Antibody contacts on a cytochrome P460 domain protein

The target is a bacterial protein containing a cytochrome P460 domain. The site combines helical segments with neighboring loops and strand residues, offering both hydrophobic side chains and polar groups.

Target sequence: MMRGSRLLTLLGGTLLALSTLPLRPTPAADPVPYPKGYRQWTHIKSMVIQPGHPLFEAFGGIHHIYANPKALTAYQKGAPFPDGSVIVFDLLEAKAEDGALVEGARKVVGVMVKDRRRYASTGGWGFEGFKGDTQERVVQDMNQCFGCHMSAKDTDYVFSRYRP

The binder is an antibody Fv with this starting sequence: VH: EVQLQQSGAELVKPGSSVKISCKTSGDTSTDYSINWVKQSHGKSLEWIGNIYPGKGITRYNQKFKGKATLTVDKSSSTAYIQLNSLTSEDSAVYYCARSYVGIFPDINGPFDYWGQGTTLTVSS VL: DIVMTQSPASLSASVGDTVTITCRASEFIYGPITWYQQKQGGSPQLLVYAGSFLGDAVPSRFSGSGSGTQFSLKINRLQPEDFGTYYCQHIITRPLAFGGGTKLEIK

Folding the sequences together gives this model.
Amino acid sequence: MMRGSRLLTLLGGTLLALSTLPLRPTPAADPVPYPKGYRQWTHIKSMVIQPGHPLFEAFGGIHHIYANPKALTAYQKGAPFPDGSVIVFDLLEAKAEDGALVEGARKVVGVMVKDRRRYASTGGWGFEGFKGDTQERVVQDMNQCFGCHMSAKDTDYVFSRYRP
Amino acid sequence: EVQLQQSGAELVKPGSSVKISCKTSGDTSTDYSINWVKQSHGKSLEWIGNIYPGKGITRYNQKFKGKATLTVDKSSSTAYIQLNSLTSEDSAVYYCARSYVGIFPDINGPFDYWGQGTTLTVSS
Amino acid sequence: DIVMTQSPASLSASVGDTVTITCRASEFIYGPITWYQQKQGGSPQLLVYAGSFLGDAVPSRFSGSGSGTQFSLKINRLQPEDFGTYYCQHIITRPLAFGGGTKLEIK
Repeated sequence: MMRGSRLLTLLGGTLLALSTLPLRPTPAADPVPYPKGYRQWTHIKSMVIQPGHPLFEAFGGIHHIYANPKALTAYQKGAPFPDGSVIVFDLLEAKAEDGALVEGARKVVGVMVKDRRRYASTGGWGFEGFKGDTQERVVQDMNQCFGCHMSAKDTDYVFSRYRP
Repeated sequence: EVQLQQSGAELVKPGSSVKISCKTSGDTSTDYSINWVKQSHGKSLEWIGNIYPGKGITRYNQKFKGKATLTVDKSSSTAYIQLNSLTSEDSAVYYCARSYVGIFPDINGPFDYWGQGTTLTVSS
Repeated sequence: DIVMTQSPASLSASVGDTVTITCRASEFIYGPITWYQQKQGGSPQLLVYAGSFLGDAVPSRFSGSGSGTQFSLKINRLQPEDFGTYYCQHIITRPLAFGGGTKLEIK
């Protein structure tokens, strides 16, 4: 019997190759795309966060919420948001000018995309932020975004409400 | 692997100053802040402040303004805390710790890597 | 400034027990808190972050929960390596603050 050094070597080589192949890491969630054309979507609401607000250092300024058609439907019905929903948080500086607050430079374009399979670990939402007007991605860990959004579980992790 | 290596223990006299270093090694391509934490005997942890190495921006706990000065040397990836006008109340273990930065640089992430601690003893 | 009040300050338990450590904030926290474990002679290490996510290599017997002003860390089926001191921390508002610590001792 070929102690089948060749057969055992082939099987052993195959087994060793399989056993020495690096296990693939768990795939990271797919990146959230830049929301092209979002300024033409439905405007949901605005908010100004001023000094003294607990979130001023993170979110100080004027922000606008935009929703694509799928997200708008969920806003109108009061959640949940179907897969393919996209919500945009467009944050700009707020500059005081003679009793008015006017928009300054864009700070970040925040994006939430609903896909229950792809983003199962973060409530079905993918999270990303794009710095200023550069489309440079700034979110390193969606878990940290979701950690804040968990407090809105009862509204499918969305803080904003629709004002018709 | 990210590691934070602090300078060694210090034994100093009241009224003097000390500078403690914290060198970051490993993959440091992501944005982060370096936080400083005081641990007094007994177990309490107090946040002293942080520094963002990229721009050198610092933030301090008001309790430590005037006591602590945070700096960074970007070329050596080393952060520093200088403690001035030392008294026995400054005797403690001082830690540096790194935090993530996402779109919220001012809300520090969790402190995911910690230095080994530097024991400061201020005695007459 | 937000004060984190941690309870109990110390706790004796046996291997195999389930324990719960609580952390109360003096004001509403607009987000999750973080938990650290410090074994004797060591540095604090990340345990739970972003509410319920586990740090690297942290076993699933640890779980964090809570929102607003009330937060808890639960440890199921205590193991010998779990004894040490646990700290909660808020990170959303400055100054950042830790709880006073809970020392978990072997009974």

Binder residues are marked heavy or light and numbered sequentially along each chain. All structures and outcomes here are computed, and however reasonable they look, none has been measured.

At the start, heavy CDR-H3 reaches from target Glu57, Ala58 and Phe59 across to target Val138, Gln140 and Gln144. The light chain meets the target around Leu55 and along the helix containing Asn143, Gly147 and Cys148. Each round edits the running best, initially the starting design, and is compared with it.

1. Heavy Phe104Trp/light Arg94Lys leaves computed binding about the same and is not kept. The larger heavy-chain ring leaves target Phe59 and only grazes Val108 and Val138. Lysine, still positively charged, preserves the salt bridge to target Glu57, which also pairs with heavy Arg59. Heavy Thr30 and Ile103 lose some packing, so gains and losses may cancel.

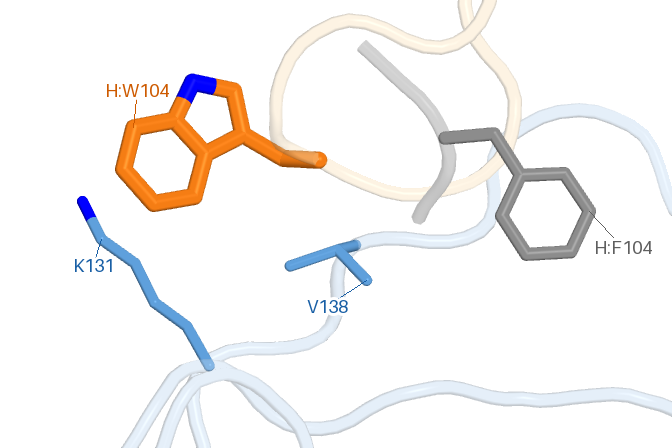
Heavy Phe104Trp, with the old binder laid onto the new pose, shows the old side chain in gray, the new in orange, and target Lys131 and Val138 in blue. Throughout, dashed lines are the polar contacts of just the one model drawn; the description keeps to bonds found in a majority of the models.

2. Light Tyr49Leu is strongly disfavored by the calculation and is dropped. This framework tyrosine hydrogen-bonds to target Asp141 and Asn143 and rests against Asn143 and Gln144. With leucine, no reliable complex is predicted, so there are no new contacts to inspect. Losing both the hydroxyl and the flat ring is a likely cause.

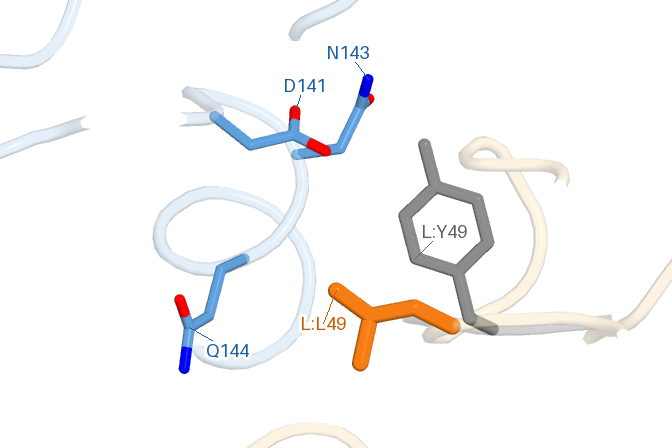
Light Tyr49Leu is shown with target Asp141, Asn143 and Gln144.

3. With light Pro32Asn, computed binding goes up, giving a new running best. Proline lies against target Gly147 and Cys148; asparagine keeps the Cys148 contact and forms a backbone-to-backbone hydrogen bond with Gly147. Proline has no backbone NH, so the benefit may come more from removing it than from adding an amide side chain. Nearby, light Tyr30 trades target Pro54 for Cys148, Ser151 and Phe159, while heavy Thr30 and Ile103 lose some packing.

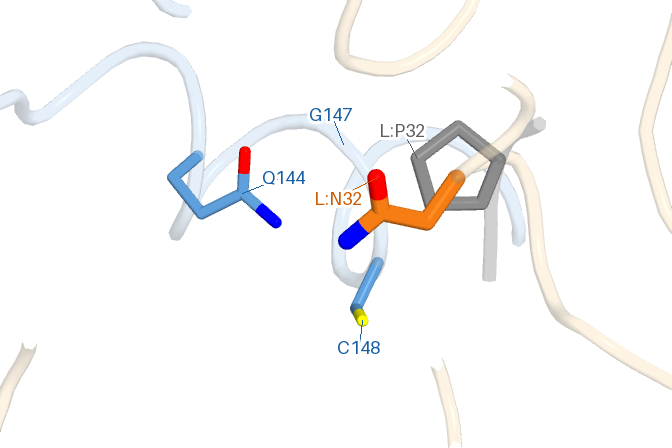
Light Pro32Asn is shown with target Gln144, Gly147 and Cys148.

4. Light Ile92Phe/Thr93Ser ranks about level and is set aside. Phenylalanine leans on target Leu55 just as isoleucine does, and serine gives up a faint contact with target Pro54. Extra aromatic bulk seems to add little here.

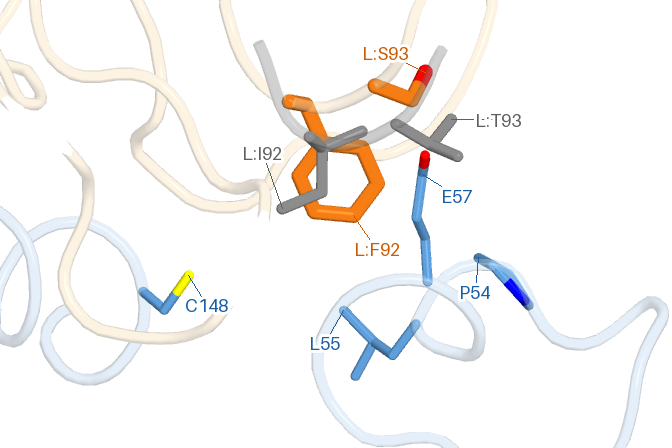
Light Ile92Phe/Thr93Ser appears with target Pro54, Leu55, Glu57 and Cys148.

5. For heavy Gly109Pro, the predicted effect is neutral, and glycine stays. Either residue only brushes target Gln144. Heavy Pro105 gains packing on target Phe59 and light Asn32 bonds to the target Gln144 backbone, but heavy Ile107 leaves target Ala58. Restricting the loop apparently redistributes contacts without net benefit.

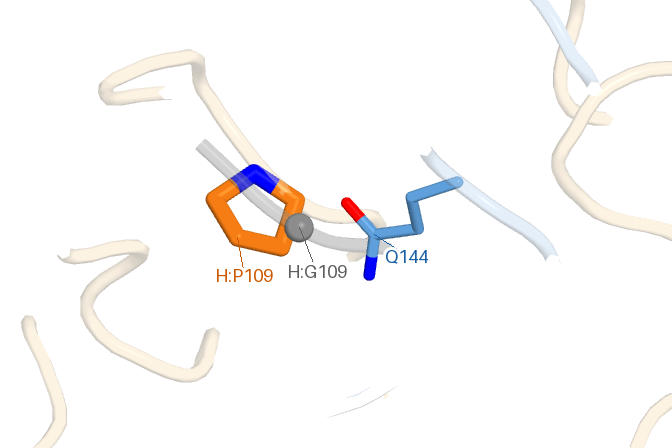
Heavy Gly109Pro appears with target Gln144.

6. Heavy Phe104Thr/Pro110Leu ranks lower and is discarded. In the running best, heavy Phe104 sits against target Val108. Threonine retains that contact, adds target Phe59 and hydrogen-bonds to the target Ala58 backbone. Heavy position 110 skims target Gln144 either way. The contacts do not explain the decline. Lost aromatic bulk or lost proline rigidity could contribute, but the pair cannot separate them.

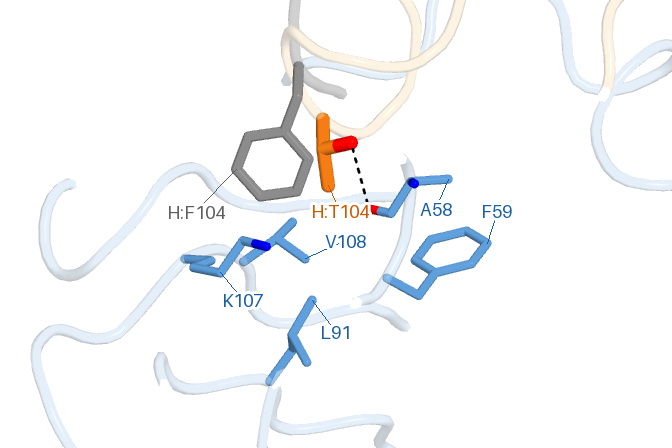
Heavy Phe104Thr is drawn with target Ala58, Phe59, Leu91, Lys107 and Val108.

7. Heavy Gly109Phe/light Tyr49Asn has a strongly negative predicted effect and is not kept. Beforehand, the glycine hardly meets target Gln144, while the tyrosine bonds to target Asp141 and Asn143. Afterward, the binder cannot be placed with confidence. Asparagine is polar but probably too short to replace tyrosine, although the bulky heavy-chain edit may also do harm.

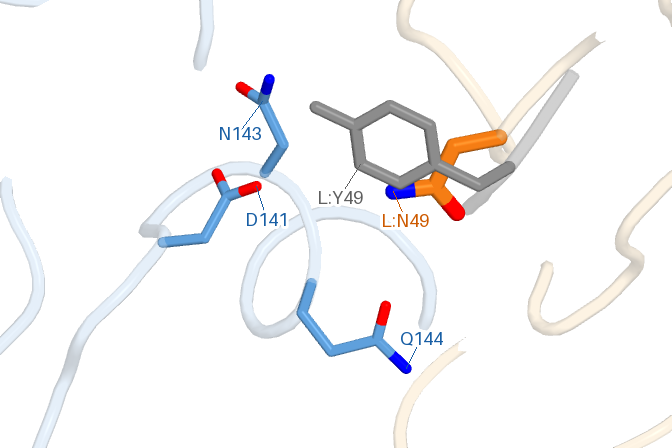
Light Tyr49Asn, laid onto the earlier design's pose, is drawn with target Asp141, Asn143 and Gln144.

8. With heavy Asp31Arg/light Tyr49Trp, computed binding goes down sharply, and the running best stands. The aspartate's backbone hydrogen bond to target Gln140 and the tyrosine's bonds give way to an uncertain binding geometry. Tryptophan is aromatic, but larger and without a hydroxyl. The charge reversal could matter too, yet loss of light Tyr49 is the feature shared with rounds 2 and 7.

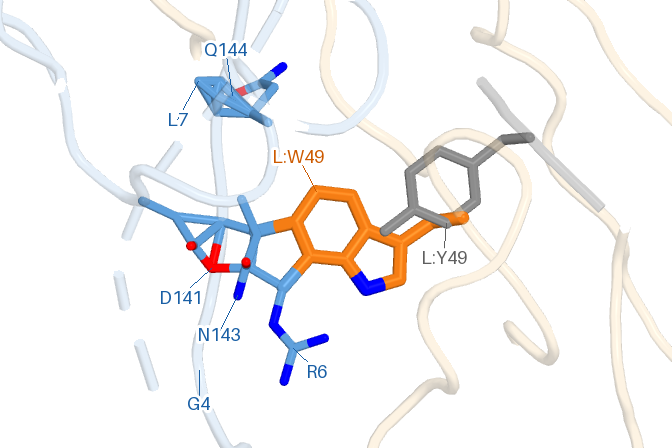
Light Tyr49Trp is shown with target residues including Asp141, Asn143 and Gln144.

9. Heavy Gly102Met is favored by the calculation and is carried forward. Glycine makes only glancing contact with target Val138 and Gln140, whereas methionine packs against target Gln144. Its flexible, nonpolar side chain plausibly fills space along the glutamine's methylene groups, outweighing the contact that heavy Tyr100 loses with target Gln140.

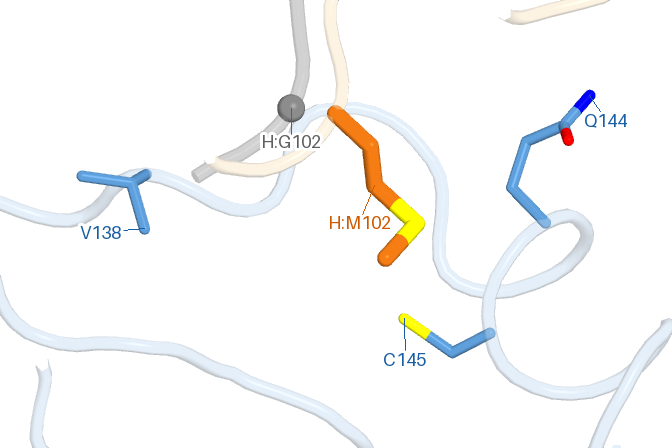
Heavy Gly102Met is shown with target Val138, Gln144 and Cys145.

10. Light Asp56Ser makes little difference to computed binding and is left out. Neither residue engages the target consistently, which may be why removing the charge matters so little. Heavy Ile103 loses its contact with target Val138 at no evident cost.

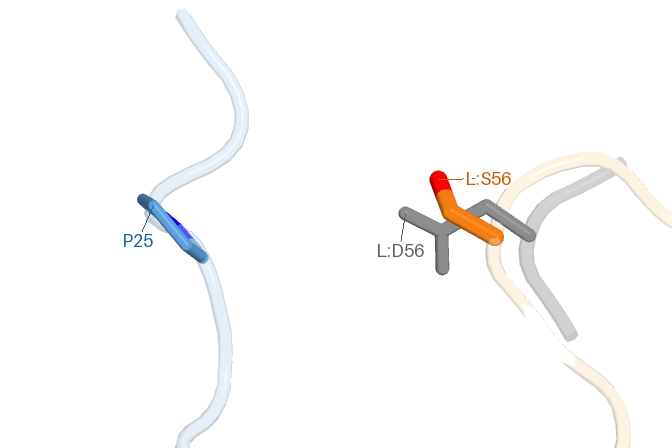
Light Asp56Ser appears with target Pro25.

11. Heavy Asp31Gln ranks alongside the running best, which is retained. The aspartate's now marginal contact with target Gln140 becomes a backbone hydrogen bond, and heavy Tyr100 regains packing on that same residue. Added contacts in a model need not raise predicted affinity.

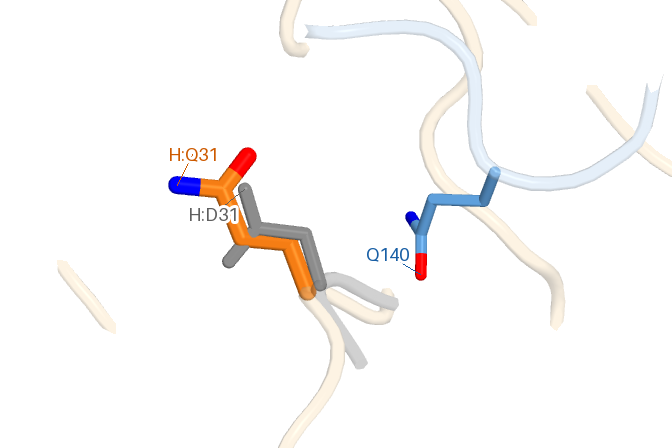
Heavy Asp31Gln appears with target Gln140.

12. For heavy Tyr100Ile/light Ser52Gln, the predicted effect is positive, and both edits join the running best. Neither old residue holds a stable target contact. Isoleucine now nestles against target Gln140, and glutamine just reaches target Phe146. Heavy Pro110 and light Tyr49 also regain packing on target Gln144. The compact, branched isoleucine may help the loop settle, but neither edit is tested alone.

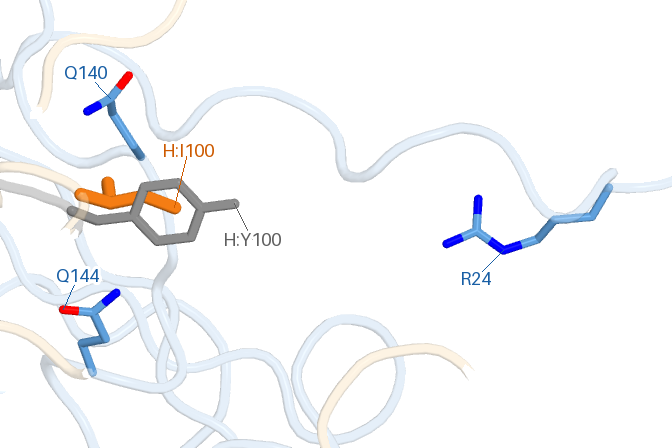
Heavy Tyr100Ile is drawn with target Arg24, Gln140 and Gln144.

13. Light Tyr30Leu/Gly31Ala is disfavored by the calculation and is dropped. Tyrosine covers target Cys148, Ser151 and Phe159, while leucine only skims that region. Alanine loses glycine's backbone-to-backbone hydrogen bond with target Gly147. Light Gln52 gains packing on target Met150, apparently too little to compensate. Either the missing ring or the added methyl could loosen this loop's fit.

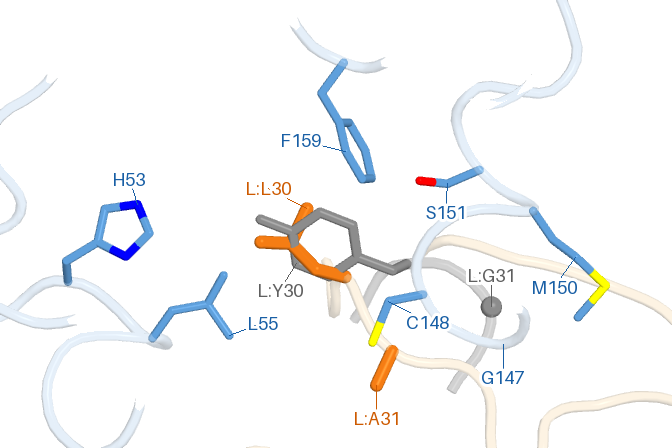
Light Tyr30Leu/Gly31Ala is drawn with target residues including Leu55, Gly147, Cys148, Ser151 and Phe159.

14. Heavy Ile103Leu has an essentially neutral predicted effect, so isoleucine remains. Isoleucine touches target Phe59, Val108 and Val138, and leucine keeps only Val138. A similarly sized hydrophobic side chain seems sufficient despite the different branching.

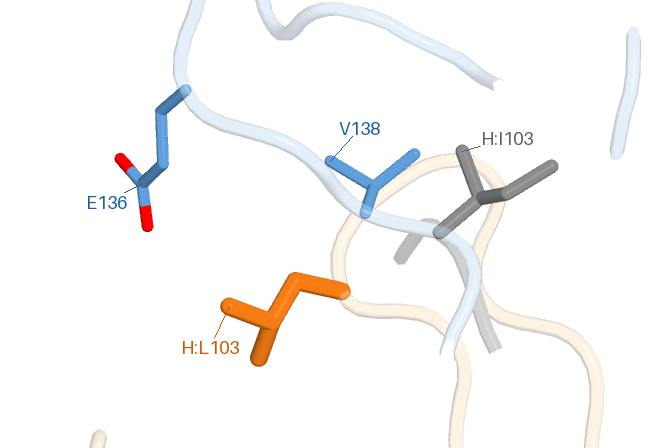
Heavy Ile103Leu, with the old binder laid onto the new pose, is shown with target Glu136 and Val138.

15. With heavy Asp31Glu, computed binding holds roughly steady, and the edit is not adopted. Both acids make a backbone hydrogen bond with target Gln140, suggesting that their length matters little. CDR-H3 exchanges contacts: heavy Ile103 gains a backbone bond to target Val138 and heavy Pro105 meets target Ala58 and Phe59, while heavy Met102, Ile103 and Phe104 lose some packing.

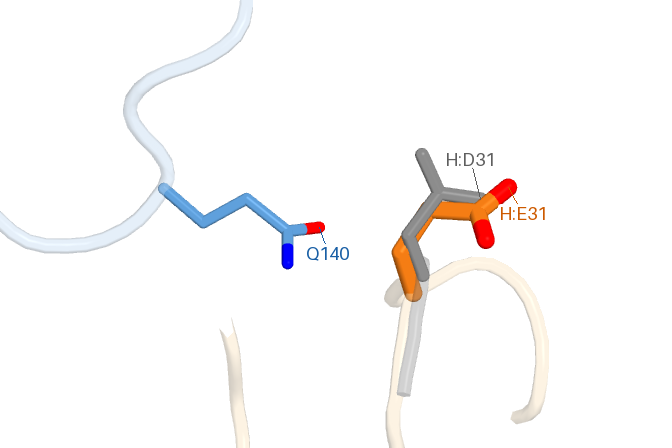
Heavy Asp31Glu is shown with target Gln140.

The overall best is the design from round 12, carrying heavy Gly102Met/Tyr100Ile and light Pro32Asn/Ser52Gln. It ranks far higher than the start, and its interface is predicted with confidence.

Final sequence: VH: EVQLQQSGAELVKPGSSVKISCKTSGDTSTDYSINWVKQSHGKSLEWIGNIYPGKGITRYNQKFKGKATLTVDKSSSTAYIQLNSLTSEDSAVYYCARSIVMIFPDINGPFDYWGQGTTLTVSS VL: DIVMTQSPASLSASVGDTVTITCRASEFIYGNITWYQQKQGGSPQLLVYAGQFLGDAVPSRFSGSGSGTQFSLKINRLQPEDFGTYYCQHIITRPLAFGGGTKLEIK

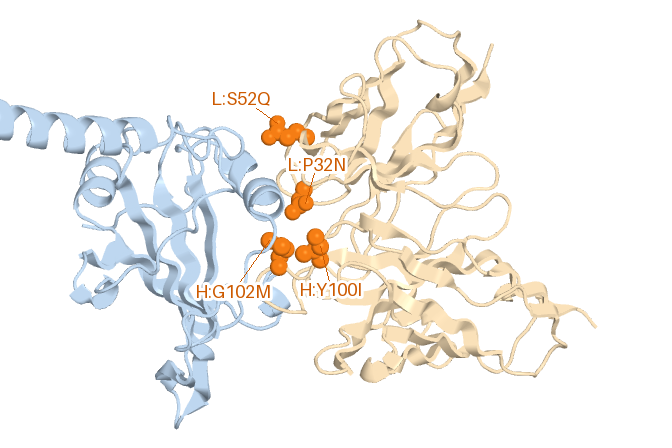
The whole final complex shows the target in pale blue and the binder in pale orange, with side chains that differ from the start as orange spheres.

On the light chain, the predictions favor Tyr49, whose ring and hydroxyl suit target Asp141, Asn143 and Gln144. They also favor an aromatic light Tyr30 over target Cys148, Ser151 and Phe159, followed by light Gly31 and Asn32, whose backbones can bond to target Gly147. A positive side chain at light 94 pairs with target Glu57.

On the heavy chain, they favor a hydrophobic CDR-H3: Ile100 against target Gln140, Met102 against target Gln144, isoleucine or leucine at 103 against target Val138, and Phe104 beside target Leu91 and Val108. Heavy position 31 accepts aspartate, glutamate or glutamine. The predictions argue against the paired replacement of heavy Phe104 and Pro110 or of light Tyr30 and Gly31, and most strongly against giving up light Tyr49.